The target was an acetyltransferase from Clostridium.

Target sequence: MAEIKEGNHKFYIGADEDNIKAVVTYMDSGENNIILDHTFVSPELRGKNIGQQLVKRVVDFARQHNKKIIPQCWFAEEEFVSHKEYEDVWFK

Starting binder sequence: MSIYEIVKIVAEEIKDSKEKRLAFLNLLRSKLSGKDASFISKSEIEQIDEPEEFYNAAVAAGRRLANQ

The two are predicted to dock like this:
Amino acid sequence: MAEIKEGNHKFYIGADEDNIKAVVTYMDSGENNIILDHTFVSPELRGKNIGQQLVKRVVDFARQHNKKIIPQCWFAEEEFVSHKEYEDVWFK
Amino acid sequence: MSIYEIVKIVAEEIKDSKEKRLAFLNLLRSKLSGKDASFISKSEIEQIDEPEEFYNAAVAAGRRLANQ
Repeated sequence: MAEIKEGNHKFYIGADEDNIKAVVTYMDSGENNIILDHTFVSPELRGKNIGQQLVKRVVDFARQHNKKIIPQCWFAEEEFVSHKEYEDVWFK
Repeated sequence: MSIYEIVKIVAEEIKDSKEKRLAFLNLLRSKLSGKDASFISKSEIEQIDEPEEFYNAAVAAGRRLANQ
């Protein structure tokens, strides 16, 4: 269940992109940035750090592709504030 | 007044009605185009059961609509 899959401008947990249990989405912002704008974790997955794992997956993606992240959702913004190791990809 | 600000006002007003939340998110989803059309799935919309989750999703949709 905890397998994070790659979709179209998203990372998610679920059977497929039409059957989502948890998700993080992003938008391209120029050639070198992405805007992390939405997260959702279904009630059945709450309390398992799934939101944190999804944000980390976006961070790994950004590092792999030499991108910076603009967090534009409340949860992602809090994660970036509390994780010093994300500073390398945080577009401020 | 921008579409984004209108979305925020409507979302705040209706957030306590599950029926209206579902209808509004489906409406916003129907107005998104291109790569933004898949931003939020119908299955996610059906699973949102808290006013704050609804509001955050509506705001994200509103930002995308404003950028189209």

All structures and binding outcomes here were computed from models of the complex, and none was measured.

The first mutant combined p.Ser38Asp and p.Gln47Leu, and the predicted effect was much weaker binding than in the starting design. In the binder, Leu47 still lay against target Phe40 but could not make the glutamine's hydrogen bond to the target Ile20 backbone. Binder residue 38 lost its backbone hydrogen bond to target Lys10, and binder Ser43 lost its bonds to the target backbone at Asp18 and Ile20. New contacts from binder Arg63 apparently did not compensate.

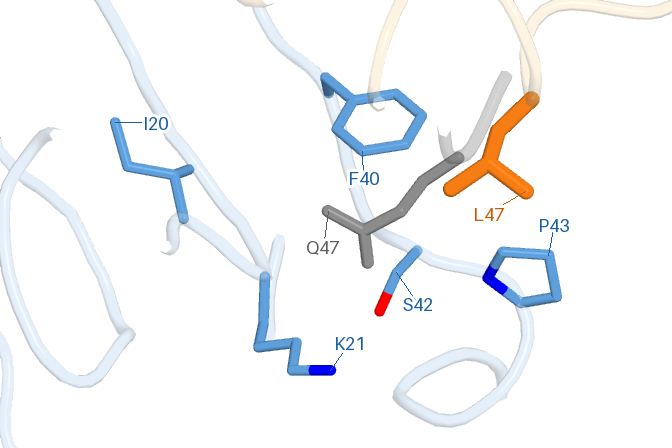
The p.Gln47Leu change near target Ile20 and Phe40, with the old side chain in gray, the new one in orange and target residues in blue. Here and below, any dashes link polar atoms that lie close in one sampled model; the text follows the consensus of the predictions, so the two can differ.

After p.Glu44Met, p.Gln47Arg, p.Ala57His and p.Ala60Phe, the modelled interface was plausibly far less stable. No reliable complex emerged, so only the old contacts offered clues. Binder Glu44 had hydrogen-bonded to target His38, while binder Ala60 touched that ring and Ala57 grazed it. Losing a polar partner and adding bulk around the histidine could both have hurt.

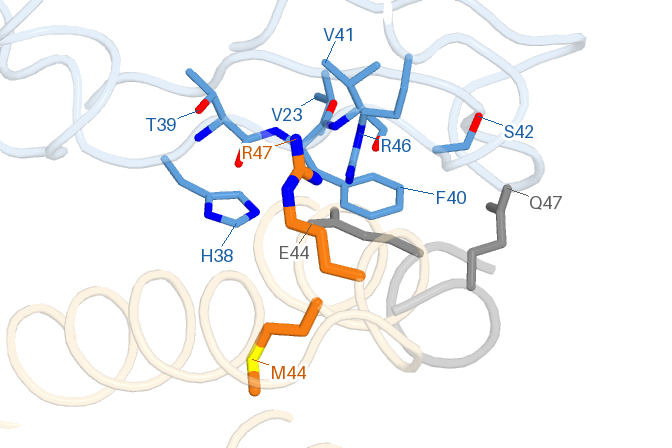
The p.Gln47Arg and p.Glu44Met changes overlaid on the earlier pose, near target His38, Phe40 and Arg46.

The mutant with p.Ser41Val and p.Glu44Tyr looked, as modelled, like a much worse binder than the running best, and its position on the target was uncertain. Binder Ser41, in a loop, had only skimmed target Glu17 and Ile20. Suspicion fell more on binder position 44, where a large, neutral ring replaced a glutamate fitted against target His38 and Phe40.

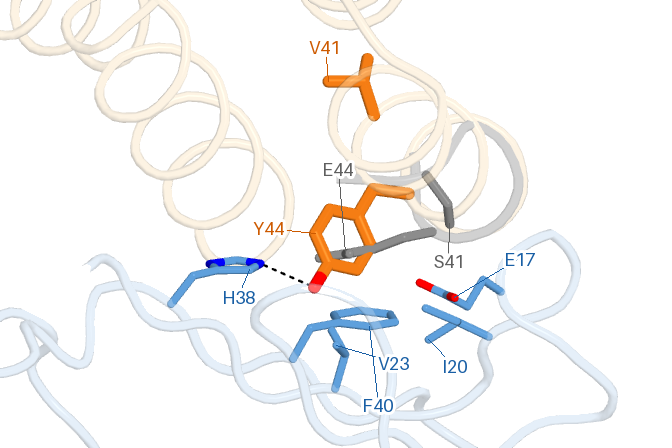
The p.Glu44Tyr and p.Ser41Val changes, with target Glu17, Ile20, His38 and Phe40.

The expected effect of p.Ile48Lys with p.Ala60Ile was a steep fall in binding. The model found no convincing placement. Binder Ile48 had given target Phe40 a hydrophobic neighbor, a role less suited to charged lysine, and a branched side chain at binder position 60 may have crowded target His38. The two effects could not be separated.

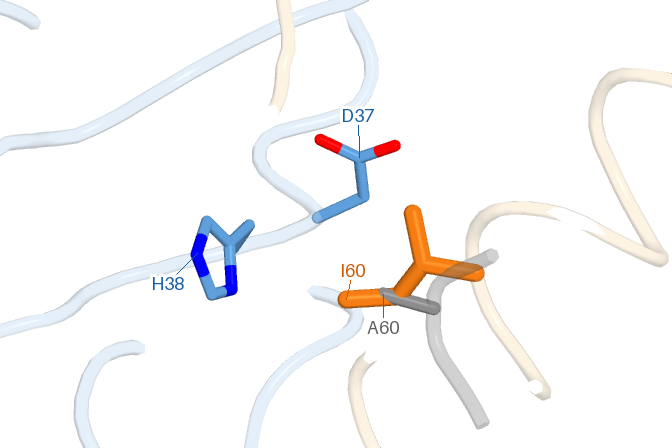
The p.Ala60Ile change beside target Asp37 and His38.

With p.Gln47Trp alone, the predicted interface was plausibly much less stable. The binder's new indole spread across target Phe40, Ser42 and Pro43, and binder Lys35 reached target His9. However, the hydrogen bonds from binder Gln47, Ser38 and Ser43 disappeared. The large ring probably shifted the binder, buying surface contact at the expense of polar pairing.

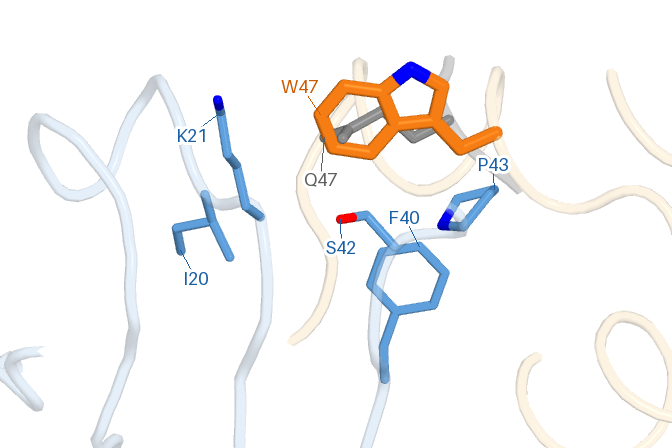
The p.Gln47Trp change among target Ile20, Phe40, Ser42 and Pro43.

The p.Arg64Ile mutant was predicted to be a far poorer binder than the running best, with no dependable docked structure. Arg64, on the binder's last helix, had lain against target Met27 and formed a salt bridge with target Asp37. Isoleucine offered hydrophobic surface but neither the reach nor the charge. As the only change, it marked this arginine as a probable anchor.

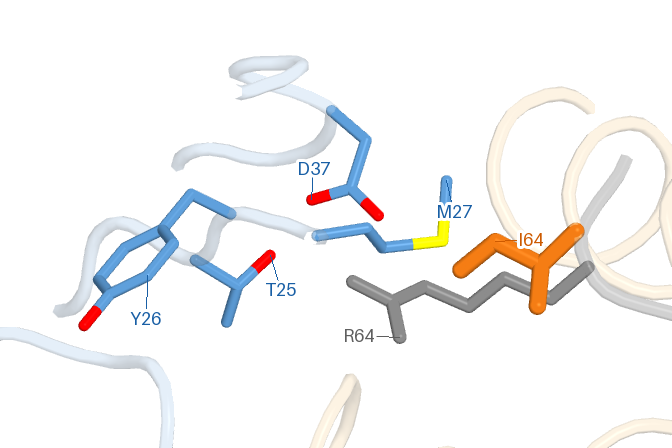
The p.Arg64Ile change near target Met27 and Asp37.

The predicted effect of p.Glu53Asp was stronger binding. Both acids at this position in the binder's last helix formed a salt bridge with target Arg46, and binder Phe39 actually lost contact with target Thr25, so the contacts did not explain the gain. Perhaps the shorter, less flexible aspartate held the charge in place more easily. This mutant became the running best.

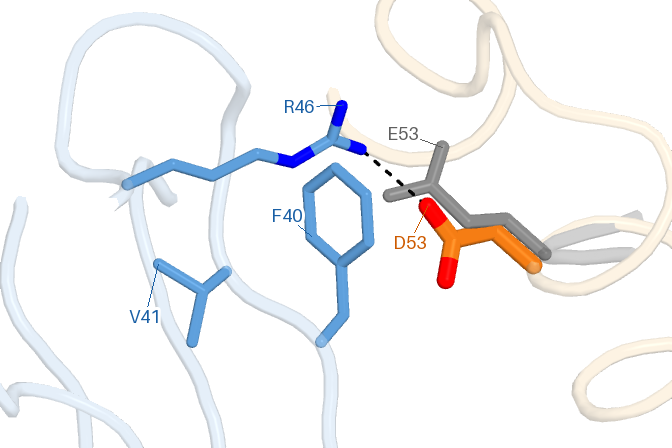
The p.Glu53Asp change with target Phe40, Val41 and Arg46.

Following p.Glu44Asp, p.Asn56Tyr, p.Arg63Pro and p.Arg64Glu, the computed interface was plausibly far less stable, and no trustworthy arrangement was found. Binder Asn56 had only brushed target Trp74, but the other changes struck established contacts. The acid serving target His38 was shortened, a helix-breaking proline replaced the arginine bonded to the target Gln72 backbone, and a negative charge replaced the partner of target Asp37. Any of these might have sufficed.

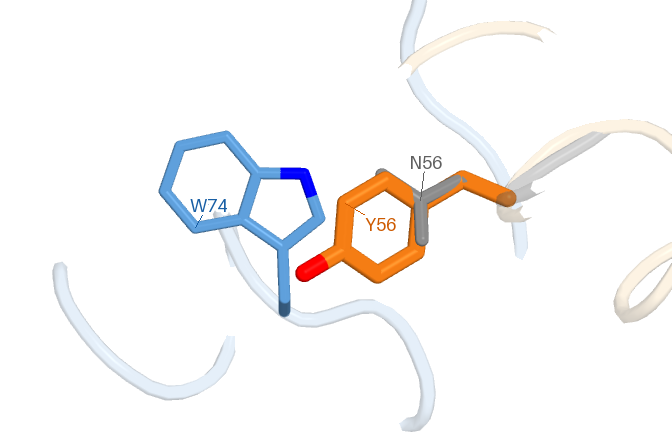
The p.Asn56Tyr change overlaid on the earlier pose, beside target Trp74.

The mutant carrying p.Ser17Asp, p.Ser33Lys, p.Ser38Asp and p.Gln47Leu looked, in the prediction, like a better binder than the running best. Binder Asp38 kept the backbone hydrogen bond to target Lys10, Leu47 touched target Lys21 as well as Phe40, and Phe39 regained target Thr25. Binder loop positions 17 and 33 made no lasting target contact before or after.

The changes at 38 and 47 had fared badly in the first mutant, so their effect seemed to depend on context, whether Asp53 or the new loop residues. All four changes were carried forward.

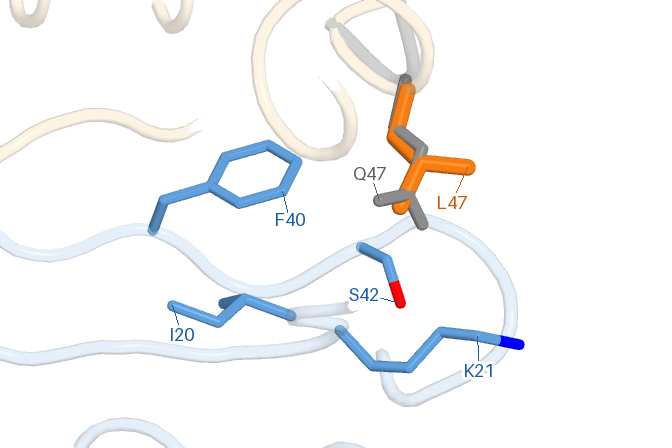
The p.Gln47Leu change near target Lys21, Phe40 and Ser42.

The expected effect of p.Glu44Ile and p.Asp49Ser was much weaker binding, with the binder's location left unresolved. Binder Asp49, in a loop, had rested against target Pro43 and paired with target Arg46. Serine could not form that salt bridge, and isoleucine could not hydrogen-bond to target His38, so both changes plausibly removed useful acids.

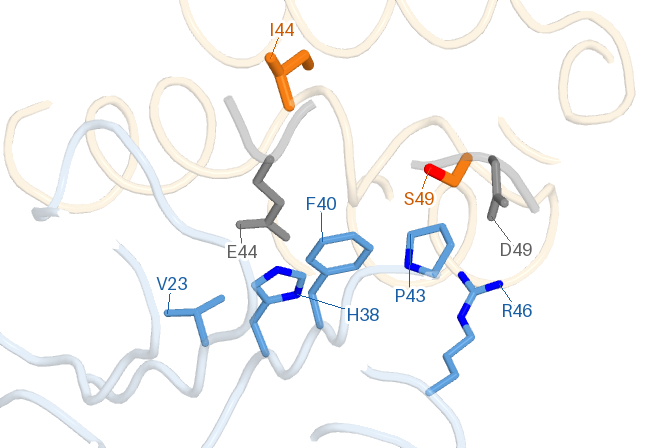
The p.Glu44Ile and p.Asp49Ser changes overlaid on the earlier pose, with target His38, Phe40, Pro43 and Arg46.

After p.Glu44Gln, the modelled interface was plausibly much less stable. Binder Gln44 touched target Ile20 instead of His38 and Phe40. The binder also lost its hydrogen bonds from Asp38 and Ser43 and the contact between Leu47 and target Lys21. Because glutamine is nearly the same size as glutamate, this isolated change suggested that the carboxylate itself helped hold the binder in register.

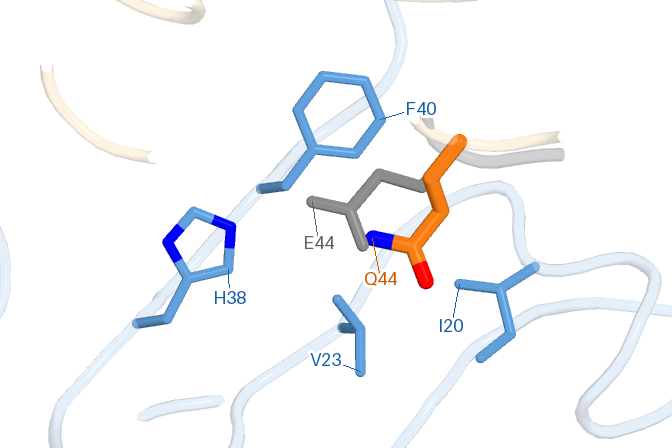
The p.Glu44Gln change among target Ile20, Val23, His38 and Phe40.

The p.Asp53Gly and p.Ala60Gly mutant was predicted to be a far worse binder than the running best and yielded no credible complex. The changes removed the binder side chains that had met target Phe40 and Arg46 (Asp53) and target His38 (Ala60). Glycine also tends to destabilize helices, and both sites lay in the same one.

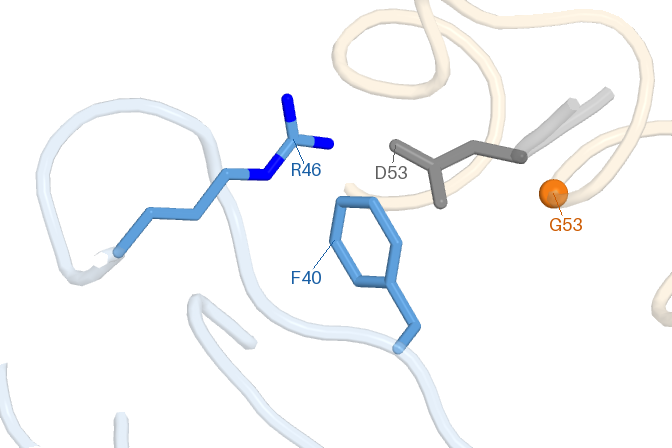
The p.Asp53Gly change near target Phe40 and Arg46.

The computed effect of p.Glu44Met with p.Arg64Lys was a large loss of binding, again without a settled placement. Lysine preserved the binder's positive charge for target Asp37, though with less reach and fewer hydrogen-bond donors. Since the glutamate facing target His38 was also gone, this mutant could not show whether lysine alone would serve.

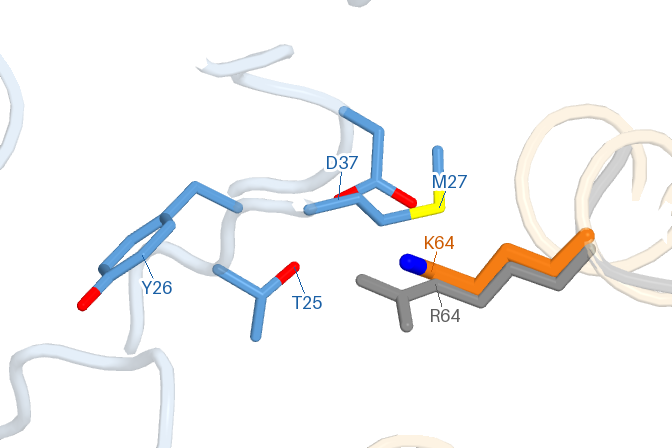
The p.Arg64Lys change overlaid on the earlier pose, near target Met27 and Asp37.

With p.Ile40Leu and p.Glu52Arg, the predicted interface was plausibly more stable. Neither original binder residue had made a consistent target contact. Now Leu40 grazed target His38, and Arg52 lay against target Trp74, whose aromatic face can suit a cation. Binder Ser43 gained contact with target Asn19 but lost its bond to the Asp18 backbone. Neither change could be credited separately, and both entered the running best.

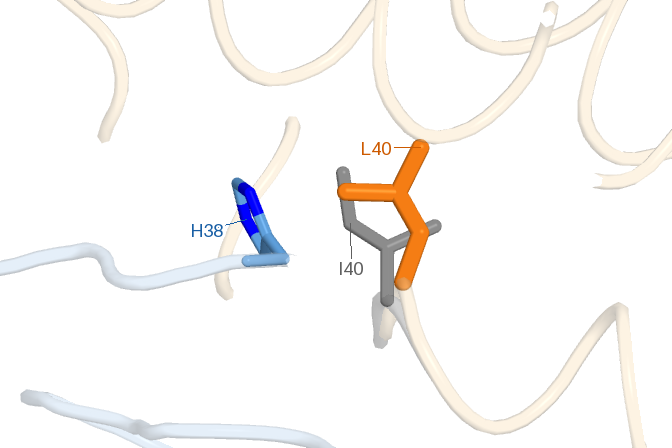
The p.Ile40Leu change beside target His38.

The p.Glu50Tyr mutant looked, as modelled, like a much weaker binder than the running best. Tyrosine in this binder loop still touched target Arg46, but the glutamate's salt bridge was gone. Binder Ser43, Glu44 and Leu47 also lost close contact with target Asn19, His38 and Ser42, respectively. The arginine seemed to need an opposite charge here more than an aromatic neighbor.

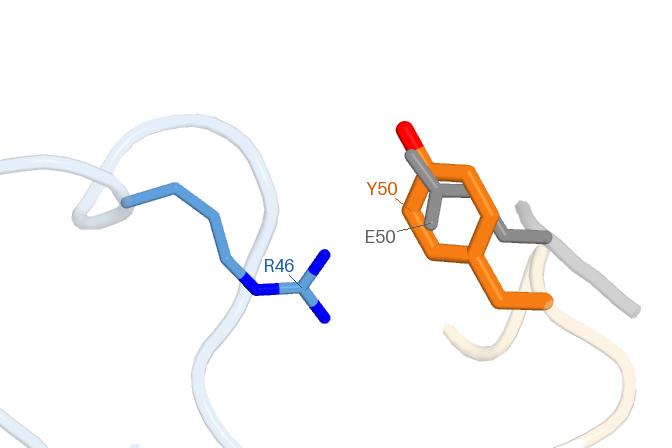
The p.Glu50Tyr change next to target Arg46.

The predicted effect of p.Ser41Asn, p.Ser43Thr, p.Leu47Ile and p.Arg63Lys was far weaker binding. Each change was fairly conservative, yet no bound structure could be trusted. Threonine and isoleucine branch close to the backbone, which may have disturbed the binder helix facing target Ile20, Lys21 and Phe40. Lysine might also have missed the target Gln72 backbone. No single cause could be assigned.

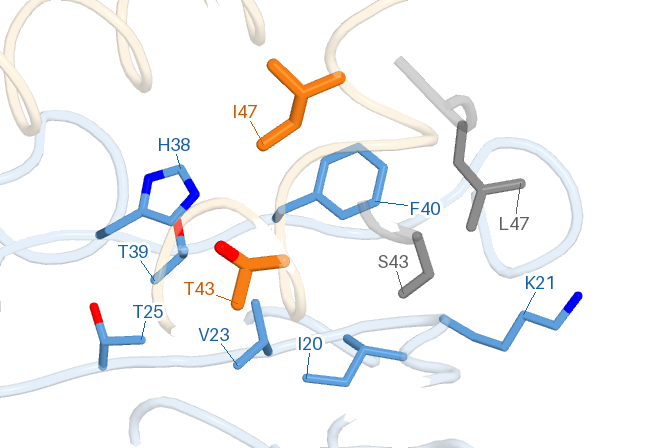
The p.Leu47Ile and p.Ser43Thr changes overlaid on the earlier pose, near target Ile20, Lys21 and Phe40.

After p.Arg52Lys, the modelled interface was plausibly as stable as before, and the running best kept its arginine. Binder Lys52 did not maintain the contact with target Trp74, so that contact appeared dispensable. The earlier gain may instead have come from Leu40 or from reversing the charge at binder position 52.

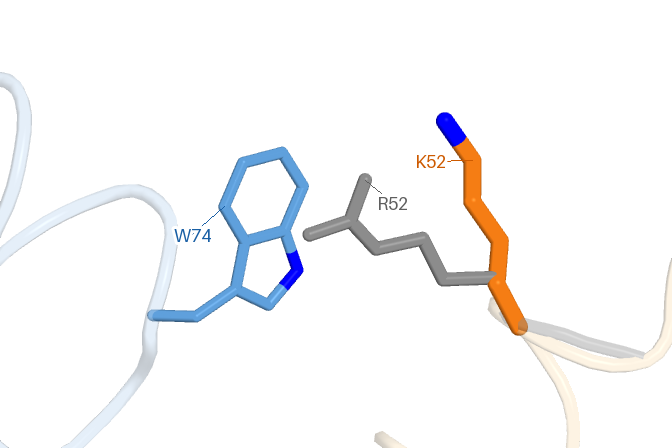
The p.Arg52Lys change beside target Trp74.

The mutant with p.Asp38Ser and p.Arg63Thr was expected to be a far worse binder than the running best. Binder Ser38 retained the backbone hydrogen bond to target Lys10, whereas Thr63 lost the arginine's hold on target Gln72. The contacts pointed toward position 63, although losing a negative charge near target Lys10 could also have mattered.

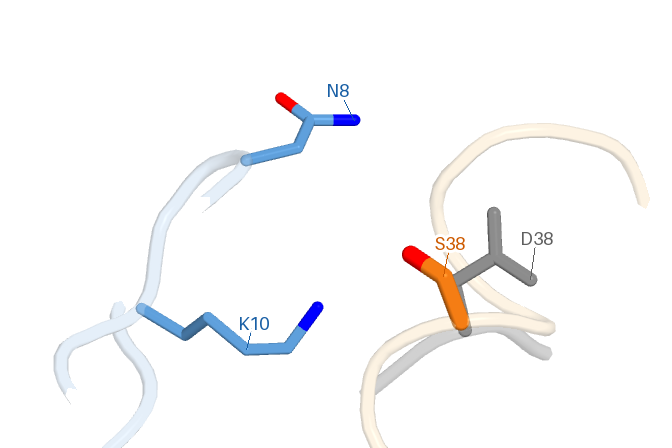
The p.Asp38Ser change near target Asn8 and Lys10.

The best design overall carried p.Ser17Asp, p.Ser33Lys, p.Ser38Asp, p.Ile40Leu, p.Gln47Leu, p.Glu52Arg and p.Glu53Asp. It was predicted to bind far better than the starting design, with a confidently modelled interface.

Final binder sequence: MSIYEIVKIVAEEIKDDKEKRLAFLNLLRSKLKGKDADFLSKSEIELIDEPRDFYNAAVAAGRRLANQ

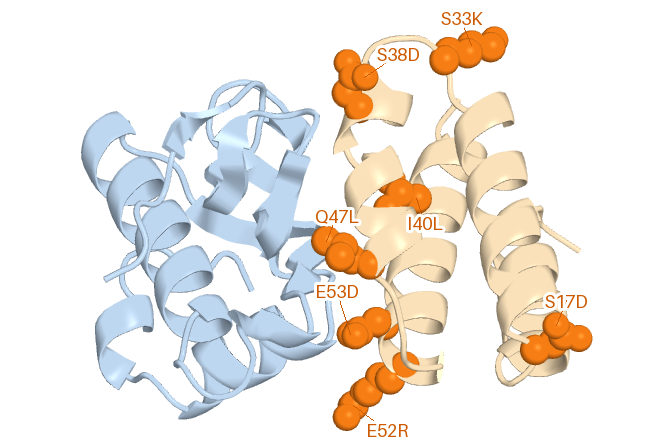
The whole final complex, with the target in pale blue, the binder in pale orange and side chains that differ from the start as orange spheres.

For this target, the predictions favored charges placed precisely around a compact hydrophobic contact. The clearest evidence came from single changes, which supported binder Glu44 at target His38, Arg64 at target Asp37 and Met27, and Glu50 and Asp53 at target Arg46. Binder Asp49 joined that acidic cluster, and Arg63 reached the target Gln72 backbone, though both were changed only in combinations.

The favored design covered target Phe40 with binder Leu47 and Ile48, laid Phe39 against target Thr25 and His38, and kept a small Ala60 beside that histidine. Binder Ser43 and the backbone of Asp38 supplied hydrogen bonds to target Ile20 and Lys10, respectively, while binder position 52 accepted arginine or lysine.

The predictions argued against neutralizing binder Glu44, Glu50 or Arg64 and against tryptophan at position 47. Less directly, they discouraged bulk at position 60 and glycine or proline in the binder's last helix. Added surface contact was generally a poor trade when it cost established hydrogen bonds or salt bridges.